Nanobody design against a bacterial DUF4288 protein

The target is a DUF4288 domain-containing protein from bacteria: MSWYAVKSLYHFGIKESGKNIYEERIVCFKAKSFDSAHAKALKEAEKYAKDCNFELHPEQSAYKQDGKKLRNGYEVWSVLYESDLDLEAFYNEHYLKYDYNPDS

The starting nanobody, numbered sequentially along its chain: QVQLQESGGGLVQAGGSLRLSCAKSGRTDSIQTTGWFRQAPGKEREFVAAILWSDGITNYADSVKGRFTILRDKGMNTAYLQMNSLEPEDTAVYYCAASEHPKFLRSGFVFWGQGTQVTVSS

Co-folded model of the target and the binder:
């Protein structure tokens, strides 16, 4: 068995302005395969969403980890993106466009 | 060490409105989330609405969306539940609850008020 990190997306709530707030949440599971990790993750995600009154998006992303125990330098998550943008433009388009600002 | 005091419950006709208040006192600095739950006779306690204290992000049960609004006044350490278009099915004891976590997870609500009765007559 290996550790897998699985990412799910939830509708978290609504700001006073009416804007929707979303949560990307990564949870780790010991599993025999990607299919087993996805199944465990879906069950946990559904319980979490029900307990929080969240809507869960059905799509999941999974990452198979190499490590067995957390320590400094442990790689928890890695994902690749393909884009025509240079690094700064990619960062702005992918990460800053939807930045959550608690003060607004 | 956190005390929650509800007020504003009462009897109202269907279609009417009420505003509930929840005043927080004691060591309130650790409180990150405030919410409202309700329990009708013979039913389990159910989530109604909650608000993150610093951020003002809200979450509503489907049964109350568009009719109820949760509000907070940080200066007064007070949360409100504005209840509009009340229906007989909204009849319940309403509880204020608070959490030290900045999430809506129900198990995180560990501070509770005594409850206030809301009765909606047809």
């Amino acid at each position: 068995m290996s550790w897998y990190a699985v990412k799910s997306l939830y509708h978290f709530g609504i700001k006073e302005s009416g804007k929707n707030i979303y949560e990307e949440r990564i949870v780790c599971f010991k599993a025999k395969s990607f299919d087993s990790a996805h199944a465990k993750a879906l069950k946990e995600a559904e319980k979490y969403a029900k307990d929080c009154n969240f809507e869960l998006h059905p799509e999941q992303s999974a990452y198979k980890q190499d490590g067995k125990k957390l320590r400094n330098g442990y790689e928890v998550w890695s994902v690749l993106y393909e884009s025509d943008l240079d690094l700064e433009a990619f960062y702005n388009e992918h990460y800053l466009k939807y930045d959550y600002n608690p003060d607004s | 060490q956190v005390q929650l005091q509800e007020s504003g419950g009462g009897l109202v006709q269907a279609g009417g409105s009420l505003r509930l208040s929840c005043a927080k006192s004691g060591r309130t600095d650790s409180i990150q989330t405030t919410g409202w739950f309700r329990q009708a006779p013979g039913k389990e306690r159910e989530f109604v609405a909650a608000i993150l204290w610093s951020d003002g992000i809200t979450n509503y049960a489907d049964s109350v969306k568009g009719r109820f609004t949760i509000l907070r006044d940080k200066g007064m350490n007070t949360a409100y539940l504005q209840m509009n278009s009340l229906e007989p099915e909204d009849t319940a004891v309403y509880y204020c609850a608070a959490s030290e976590h900045p999430k809506f997870l129900r198990s995180g609500f560990v501070f509770w008020g005594q409850g206030t009765q809301v009765t909606v007559s047809s």

All structures and outcomes here are computed by a prediction model, not measured, and real binding may differ.

Problem. The binder's Phe104, in CDR3, rests against the target's Phe12 and Phe54. What follows from Phe104 to Ile?

Solution. The replacement is predicted to be deleterious, and the starting sequence remains the working design. No reliable binding pose emerges. A smaller, branched side chain probably cannot match the flat ring's fit against two aromatic neighbours.

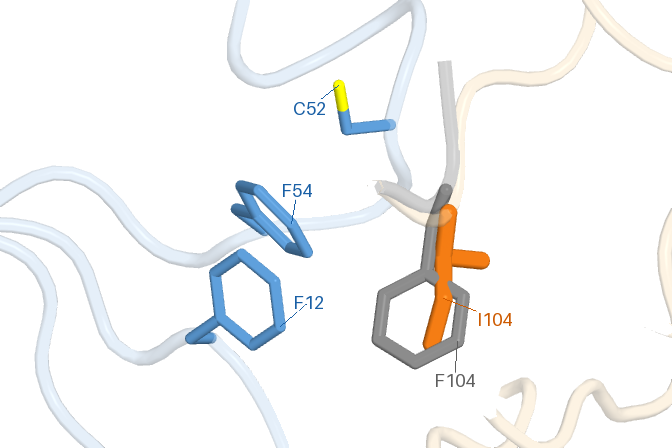
Phe104 to Ile beside target Phe12, Cys52 and Phe54, with the old side chain gray, the new one orange and target residues blue. Dashes in these pictures mark polar contacts in a single prediction; the text counts only contacts that most of the models share.

Problem. Arg106, in CDR3, touches target Asp51, and their backbones share a hydrogen bond. What does Arg106 to Gly do?

Solution. It is predicted to be neutral, so Arg stays. Glycine keeps that bond and adds another from its backbone to Asp51, suggesting that the main chain does the useful work here.

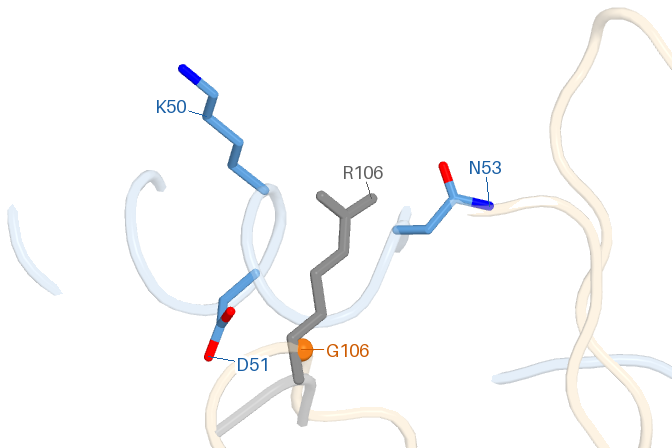
Arg106 to Gly near target Lys50, Asp51 and Asn53.

Problem. Ile57, in CDR2, nestles among target Phe12, Gly13, Ile21 and Tyr100. How does Ile57 to Ala fare?

Solution. The modelled interaction gets weaker, and Ile stays. The binder cannot be placed with confidence, probably because a lone methyl group leaves this hydrophobic patch poorly covered.

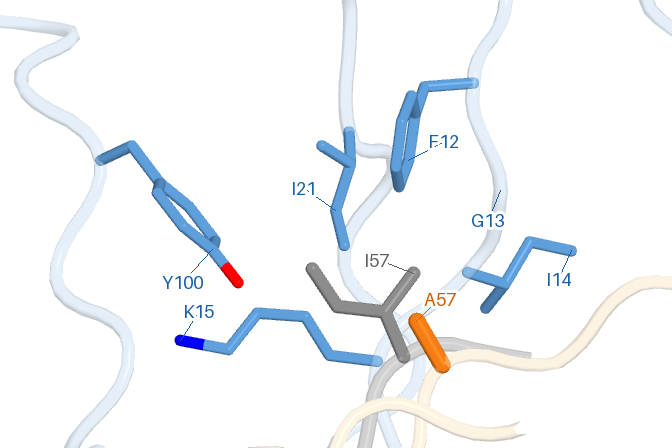
Ile57 to Ala with target Phe12, Gly13, Ile21 and Tyr100.

Problem. Also in CDR2, Leu52 contacts target Phe12, while Asp55 hydrogen-bonds to target Tyr100 and touches target Pro102. What if Leu52 to Gly and Asp55 to Pro accompany Ile57 to Ala?

Solution. The trio is predicted to be deleterious and is dropped. Again the pose is uncertain. Ala57 was unfavorable alone, so we learn little about the other two.

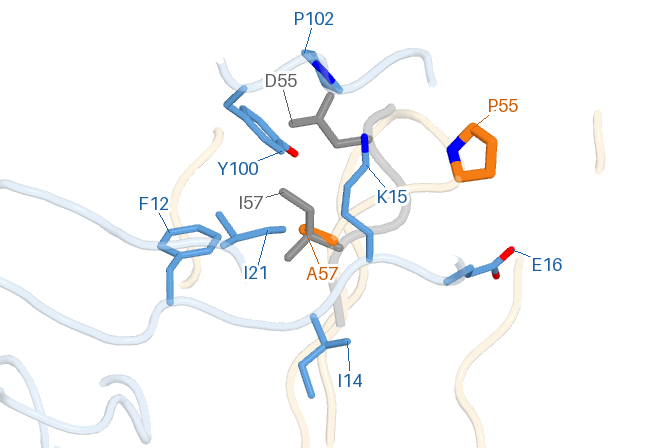
Ile57 to Ala and Asp55 to Pro near target Phe12, Ile21, Tyr100 and Pro102.

Problem. Asn59, in CDR2, hydrogen-bonds to the backbone of target Phe12 and to both backbone and side chain of target Asn53. What comes of Asn59 to Ser, with Asp55 to Glu beside target Tyr100 and Phe104 to Leu beside target Phe12 and Phe54?

Solution. The modelled interaction weakens, and none is kept. No dependable pose is found. Serine may be too short for asparagine's bonds, and leucine lacks the ring, but the effects cannot be separated.

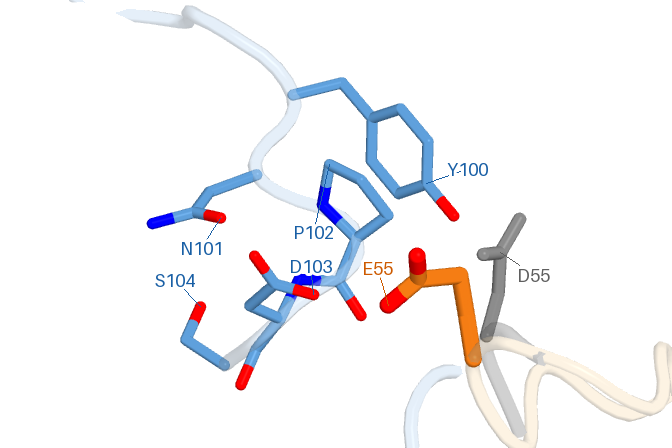
Asp55 to Glu, overlaid on the earlier design's pose, near target Tyr100 and Pro102.

Problem. Return to Ile57, among target Phe12, Gly13, Ile21 and Tyr100. What about Ile57 to Arg?

Solution. This is predicted to be deleterious, and Ile remains. The placement is unreliable, as with alanine. Length apparently does not substitute for a compact hydrophobic shape, and burying a charge is costly.

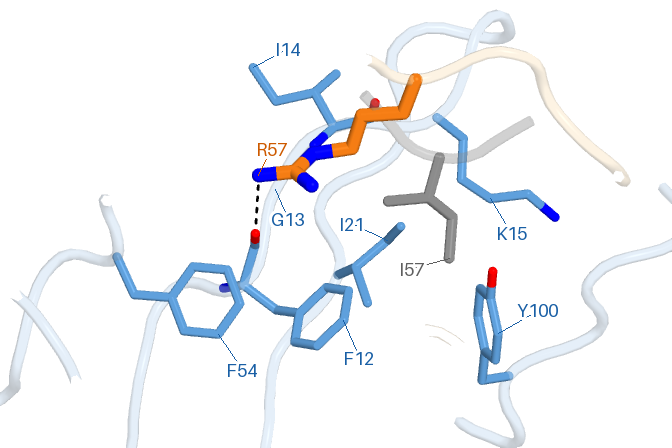
Ile57 to Arg near target Phe12, Ile21, Phe54 and Tyr100.

Problem. Leu105, in CDR3, lies against Asp51 and Cys52 on a target helix. What is the effect of Leu105 to Phe?

Solution. The modelled interaction gets stronger, and this becomes the working design. Phe105 contacts target Tyr48 and Cys52. The binder's Lys103 also gains contact with target Phe12 and Tyr48, including a hydrogen bond to the tyrosine. The broader ring plausibly reaches further along the helix and settles the loop against it.

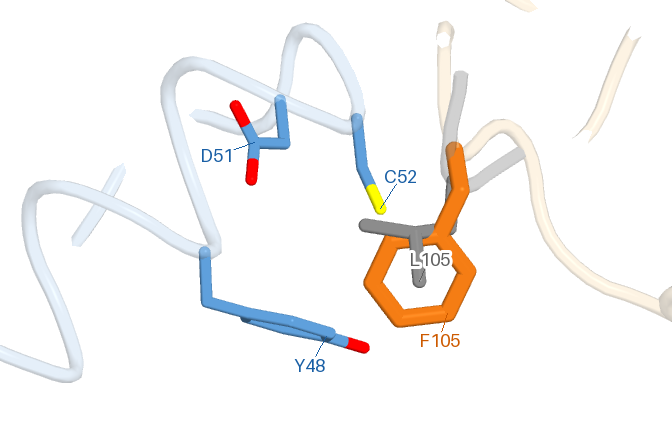
Leu105 to Phe beside target Tyr48, Asp51 and Cys52.

Problem. Asp55 hydrogen-bonds to target Tyr100, Thr58 in CDR2 bonds to the backbone of target Ile14, and the binder's own Pro102, in CDR3, grazes target Phe12. How do Asp55 to Gly, Thr58 to Ser and Pro102 to Asp do together?

Solution. They are predicted to be beneficial, and all three enter the working design. Gly55 gives up the hydrogen bond and only brushes target Lys15 and Pro102. Ser58 keeps threonine's bonds, and Asp102 remains marginal. These contacts do not explain the gain, and no single replacement can claim it.

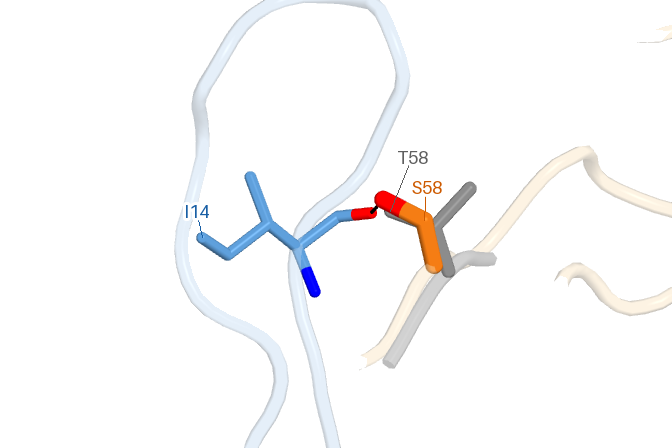
Thr58 to Ser beside target Ile14.

Problem. In CDR3, Asp102 skims target Phe12, Phe104 now meets target Phe12, Cys52 and Phe54, and Phe105 meets target Tyr48, Asp51 and Cys52. What happens with Asp102 to Tyr, Phe104 to Leu and Phe105 to Val?

Solution. The modelled interaction gets much weaker, so the working design stands. No convincing pose remains. Losing two neighbouring rings that cover hydrophobic surface is a likely cause, though this design cannot apportion it.

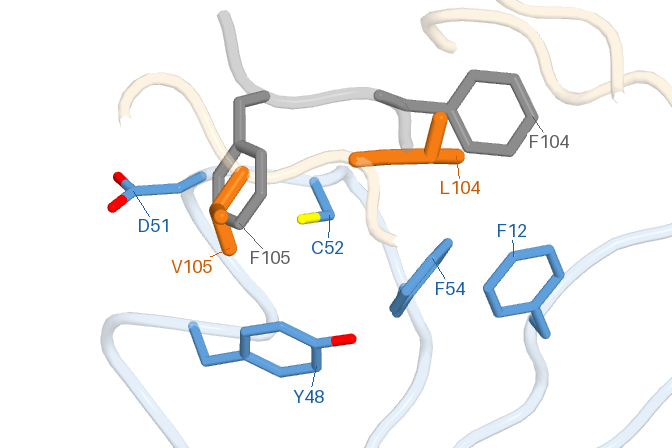
Phe104 to Leu and Phe105 to Val near target Phe12, Tyr48, Cys52 and Phe54.

Problem. His101, in CDR3, has no consistent contact with the target. What does His101 to Ser change?

Solution. It is predicted to be neutral and is not adopted. Serine makes no lasting contact either, as fits a position outside the interface.

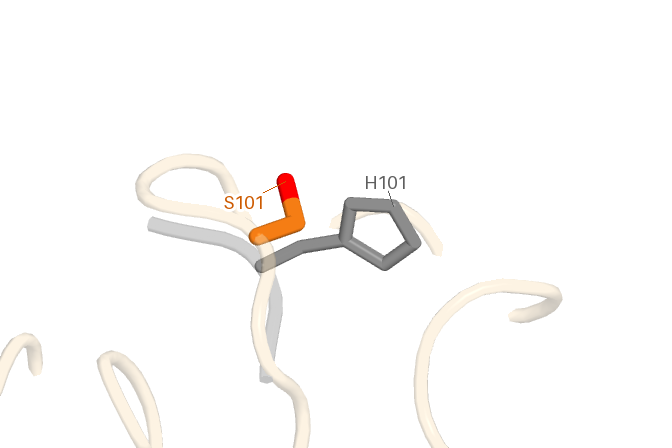
His101 to Ser, with no target residue near enough to draw.

Problem. Ser58 hydrogen-bonds to the backbone of target Ile14 through both main chain and side chain. What if Ser58 to Gly is paired with the non-contacting His101 to Ser?

Solution. The pair is predicted to be beneficial and joins the working design. Gly58 keeps only the main-chain bond, and Ser101 stays out of contact. Elsewhere, Gly55 gains a backbone-to-backbone hydrogen bond with target Pro102, and the binder's framework Leu71 meets target Glu16. Since Ser101 alone was neutral, Gly58 is the likelier cause, perhaps by freeing CDR2 to settle against the target.

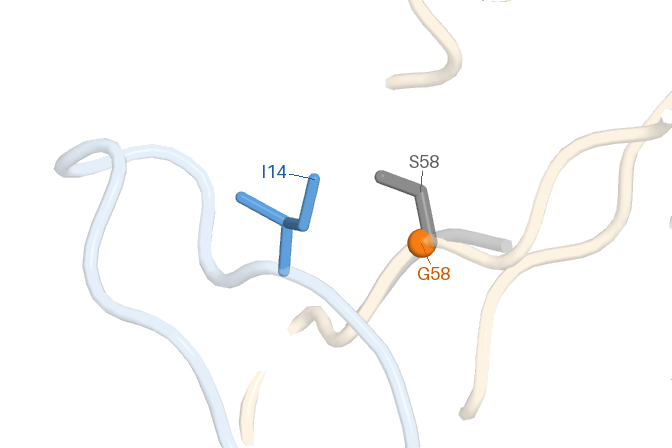
Ser58 to Gly beside target Ile14.

Problem. Ser54, in CDR2, brushes target Tyr100 and Pro102, and Ile57 now reaches target Ile14 as well as its earlier partners. Lys103, in CDR3, touches target Phe12, forms a salt bridge with Glu23, hydrogen-bonds to Tyr48 and sits near the like-charged Arg25. How do Ser54 to Tyr, Ile57 to Trp and Lys103 to Val fare?

Solution. They are predicted to be strongly deleterious and are discarded. The pose becomes uncertain. Two large rings may crowd CDR2, and valine can make neither of lysine's polar bonds, but any of the three could be responsible.

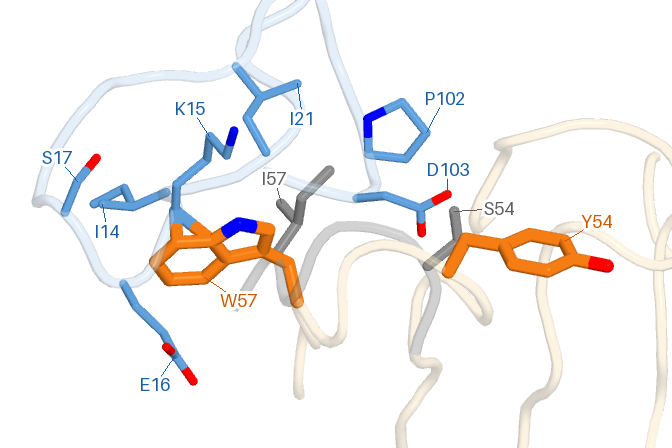
Ile57 to Trp and Ser54 to Tyr near target Ile14, Ile21 and Pro102.

Problem. Gly56, in CDR2, lightly touches target Ile14, Lys15 and Glu16. What follows from Gly56 to Gln, with Ser54 to Met near target Tyr100 and Lys103 to Glu between target Glu23 and Arg25?

Solution. The modelled interaction weakens greatly, and none is retained. There is no trustworthy pose. Glu103 might suit Arg25 but would repel Glu23, and the larger CDR2 side chains may also interfere.

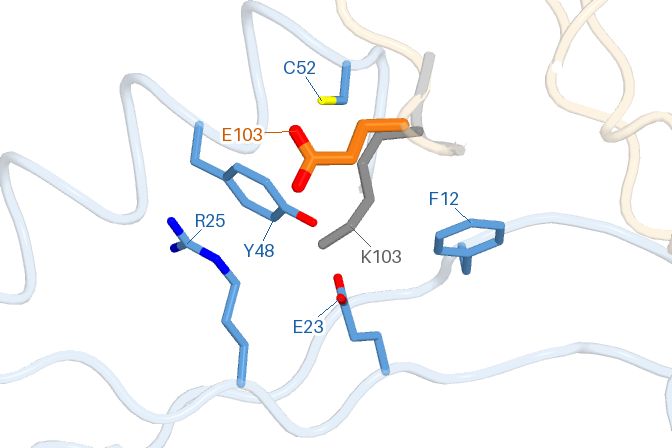
Lys103 to Glu, overlaid on the earlier design's pose, near target Glu23, Arg25 and Tyr48.

Problem. Phe104 sits against target Phe12, Cys52 and Phe54. What does Phe104 to Trp do on its own?

Solution. It is predicted to be strongly deleterious, so Phe stays. Tryptophan touches the same three residues, so the contacts do not account for the loss. Taken with the isoleucine result, this suggests a site closely fitted to a phenyl ring.

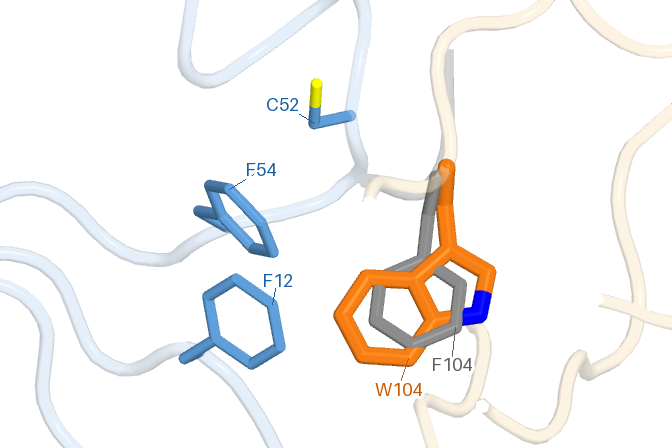
Phe104 to Trp with target Phe12, Cys52 and Phe54.

Problem. Consider Phe104 to Lys at that same site, together with Ser54 to Ala at the edge of target Tyr100 and Pro102. What is the result?

Solution. The modelled interaction gets far weaker, and both are rejected. Lys104 only grazes target Cys52, and Ala54 only target Pro102. Phe105 leaves target Tyr48 and Asp51 for Phe12 and Phe54, Arg106 meets target Asn53, and Gly55 loses its backbone bond. The neighbouring ring seems to move into a site that lysine cannot fill, although a contribution from Ala54 is not excluded.

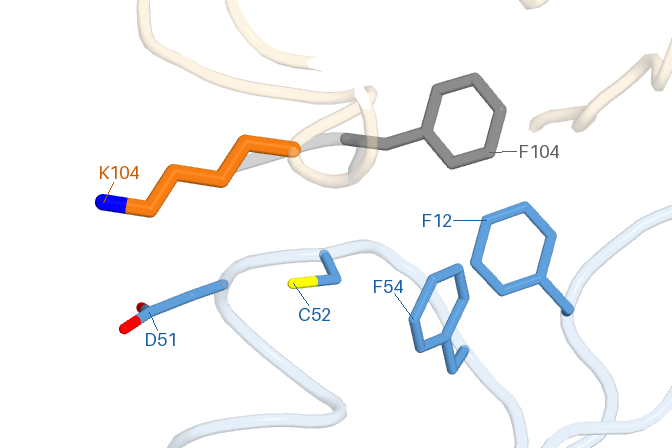
Phe104 to Lys near target Phe12, Cys52 and Phe54.

Problem. Asp102 skims target Phe12, and Phe105 lies along target Tyr48, Asp51 and Cys52. What about Asp102 to Tyr with Phe105 to Trp?

Solution. The pair is predicted to be neutral, leaving the working design unchanged. Both new residues keep their predecessors' contacts, though Ile57 loses touch with target Ile14. Position 105 appears to have room for a larger ring. Tyr102 is tolerated here, which points to Leu104 or Val105 in its earlier, weaker combination.

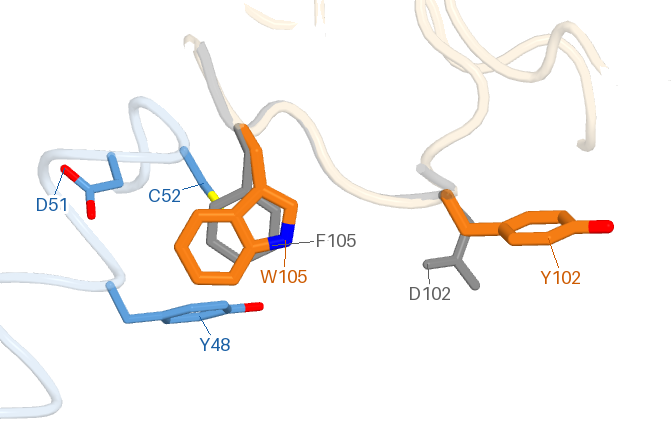
Phe105 to Trp and Asp102 to Tyr, with target Tyr48, Asp51 and Cys52.

The best design overall carries Asp55 to Gly, Thr58 to Gly, His101 to Ser, Pro102 to Asp and Leu105 to Phe. Its modelled interaction is far stronger than the starting one, with moderate confidence in the interface.

Its sequence is: QVQLQESGGGLVQAGGSLRLSCAKSGRTDSIQTTGWFRQAPGKEREFVAAILWSGGIGNYADSVKGRFTILRDKGMNTAYLQMNSLEPEDTAVYYCAASESDKFFRSGFVFWGQGTQVTVSS

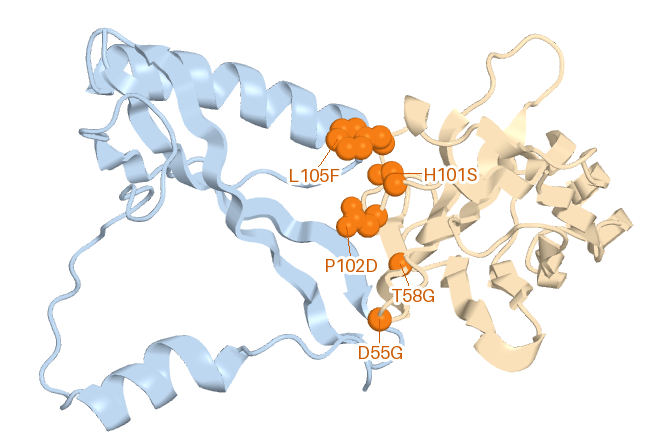
The final complex, with the target pale blue, the binder pale orange and side chains that differ from the start as orange spheres.

What does this target want from a binder? The predictions favor hydrophobic cover around its Phe12: the binder's Ile57 on the side of target Ile21 and Tyr100, and Phe104 on the side of target Cys52 and Phe54. They also favor an aromatic ring at binder position 105, against the helix bearing Tyr48.

Around this core, the favored design keeps Lys103 paired with target Glu23 and Tyr48, and Asn59 bonded to target Phe12 and Asn53, although neither was replaced alone. Glycines at binder positions 55 and 58 bond through their backbones to target Pro102 and Ile14. Binder positions 101, 102 and 106 appear tolerant.

The predictions argue against shrinking or charging position 57 and against exchanging Phe104, even for a larger ring. Less certainly, since those replacements came in groups, they discourage removing the positive charge at 103 or adding bulk to CDR2.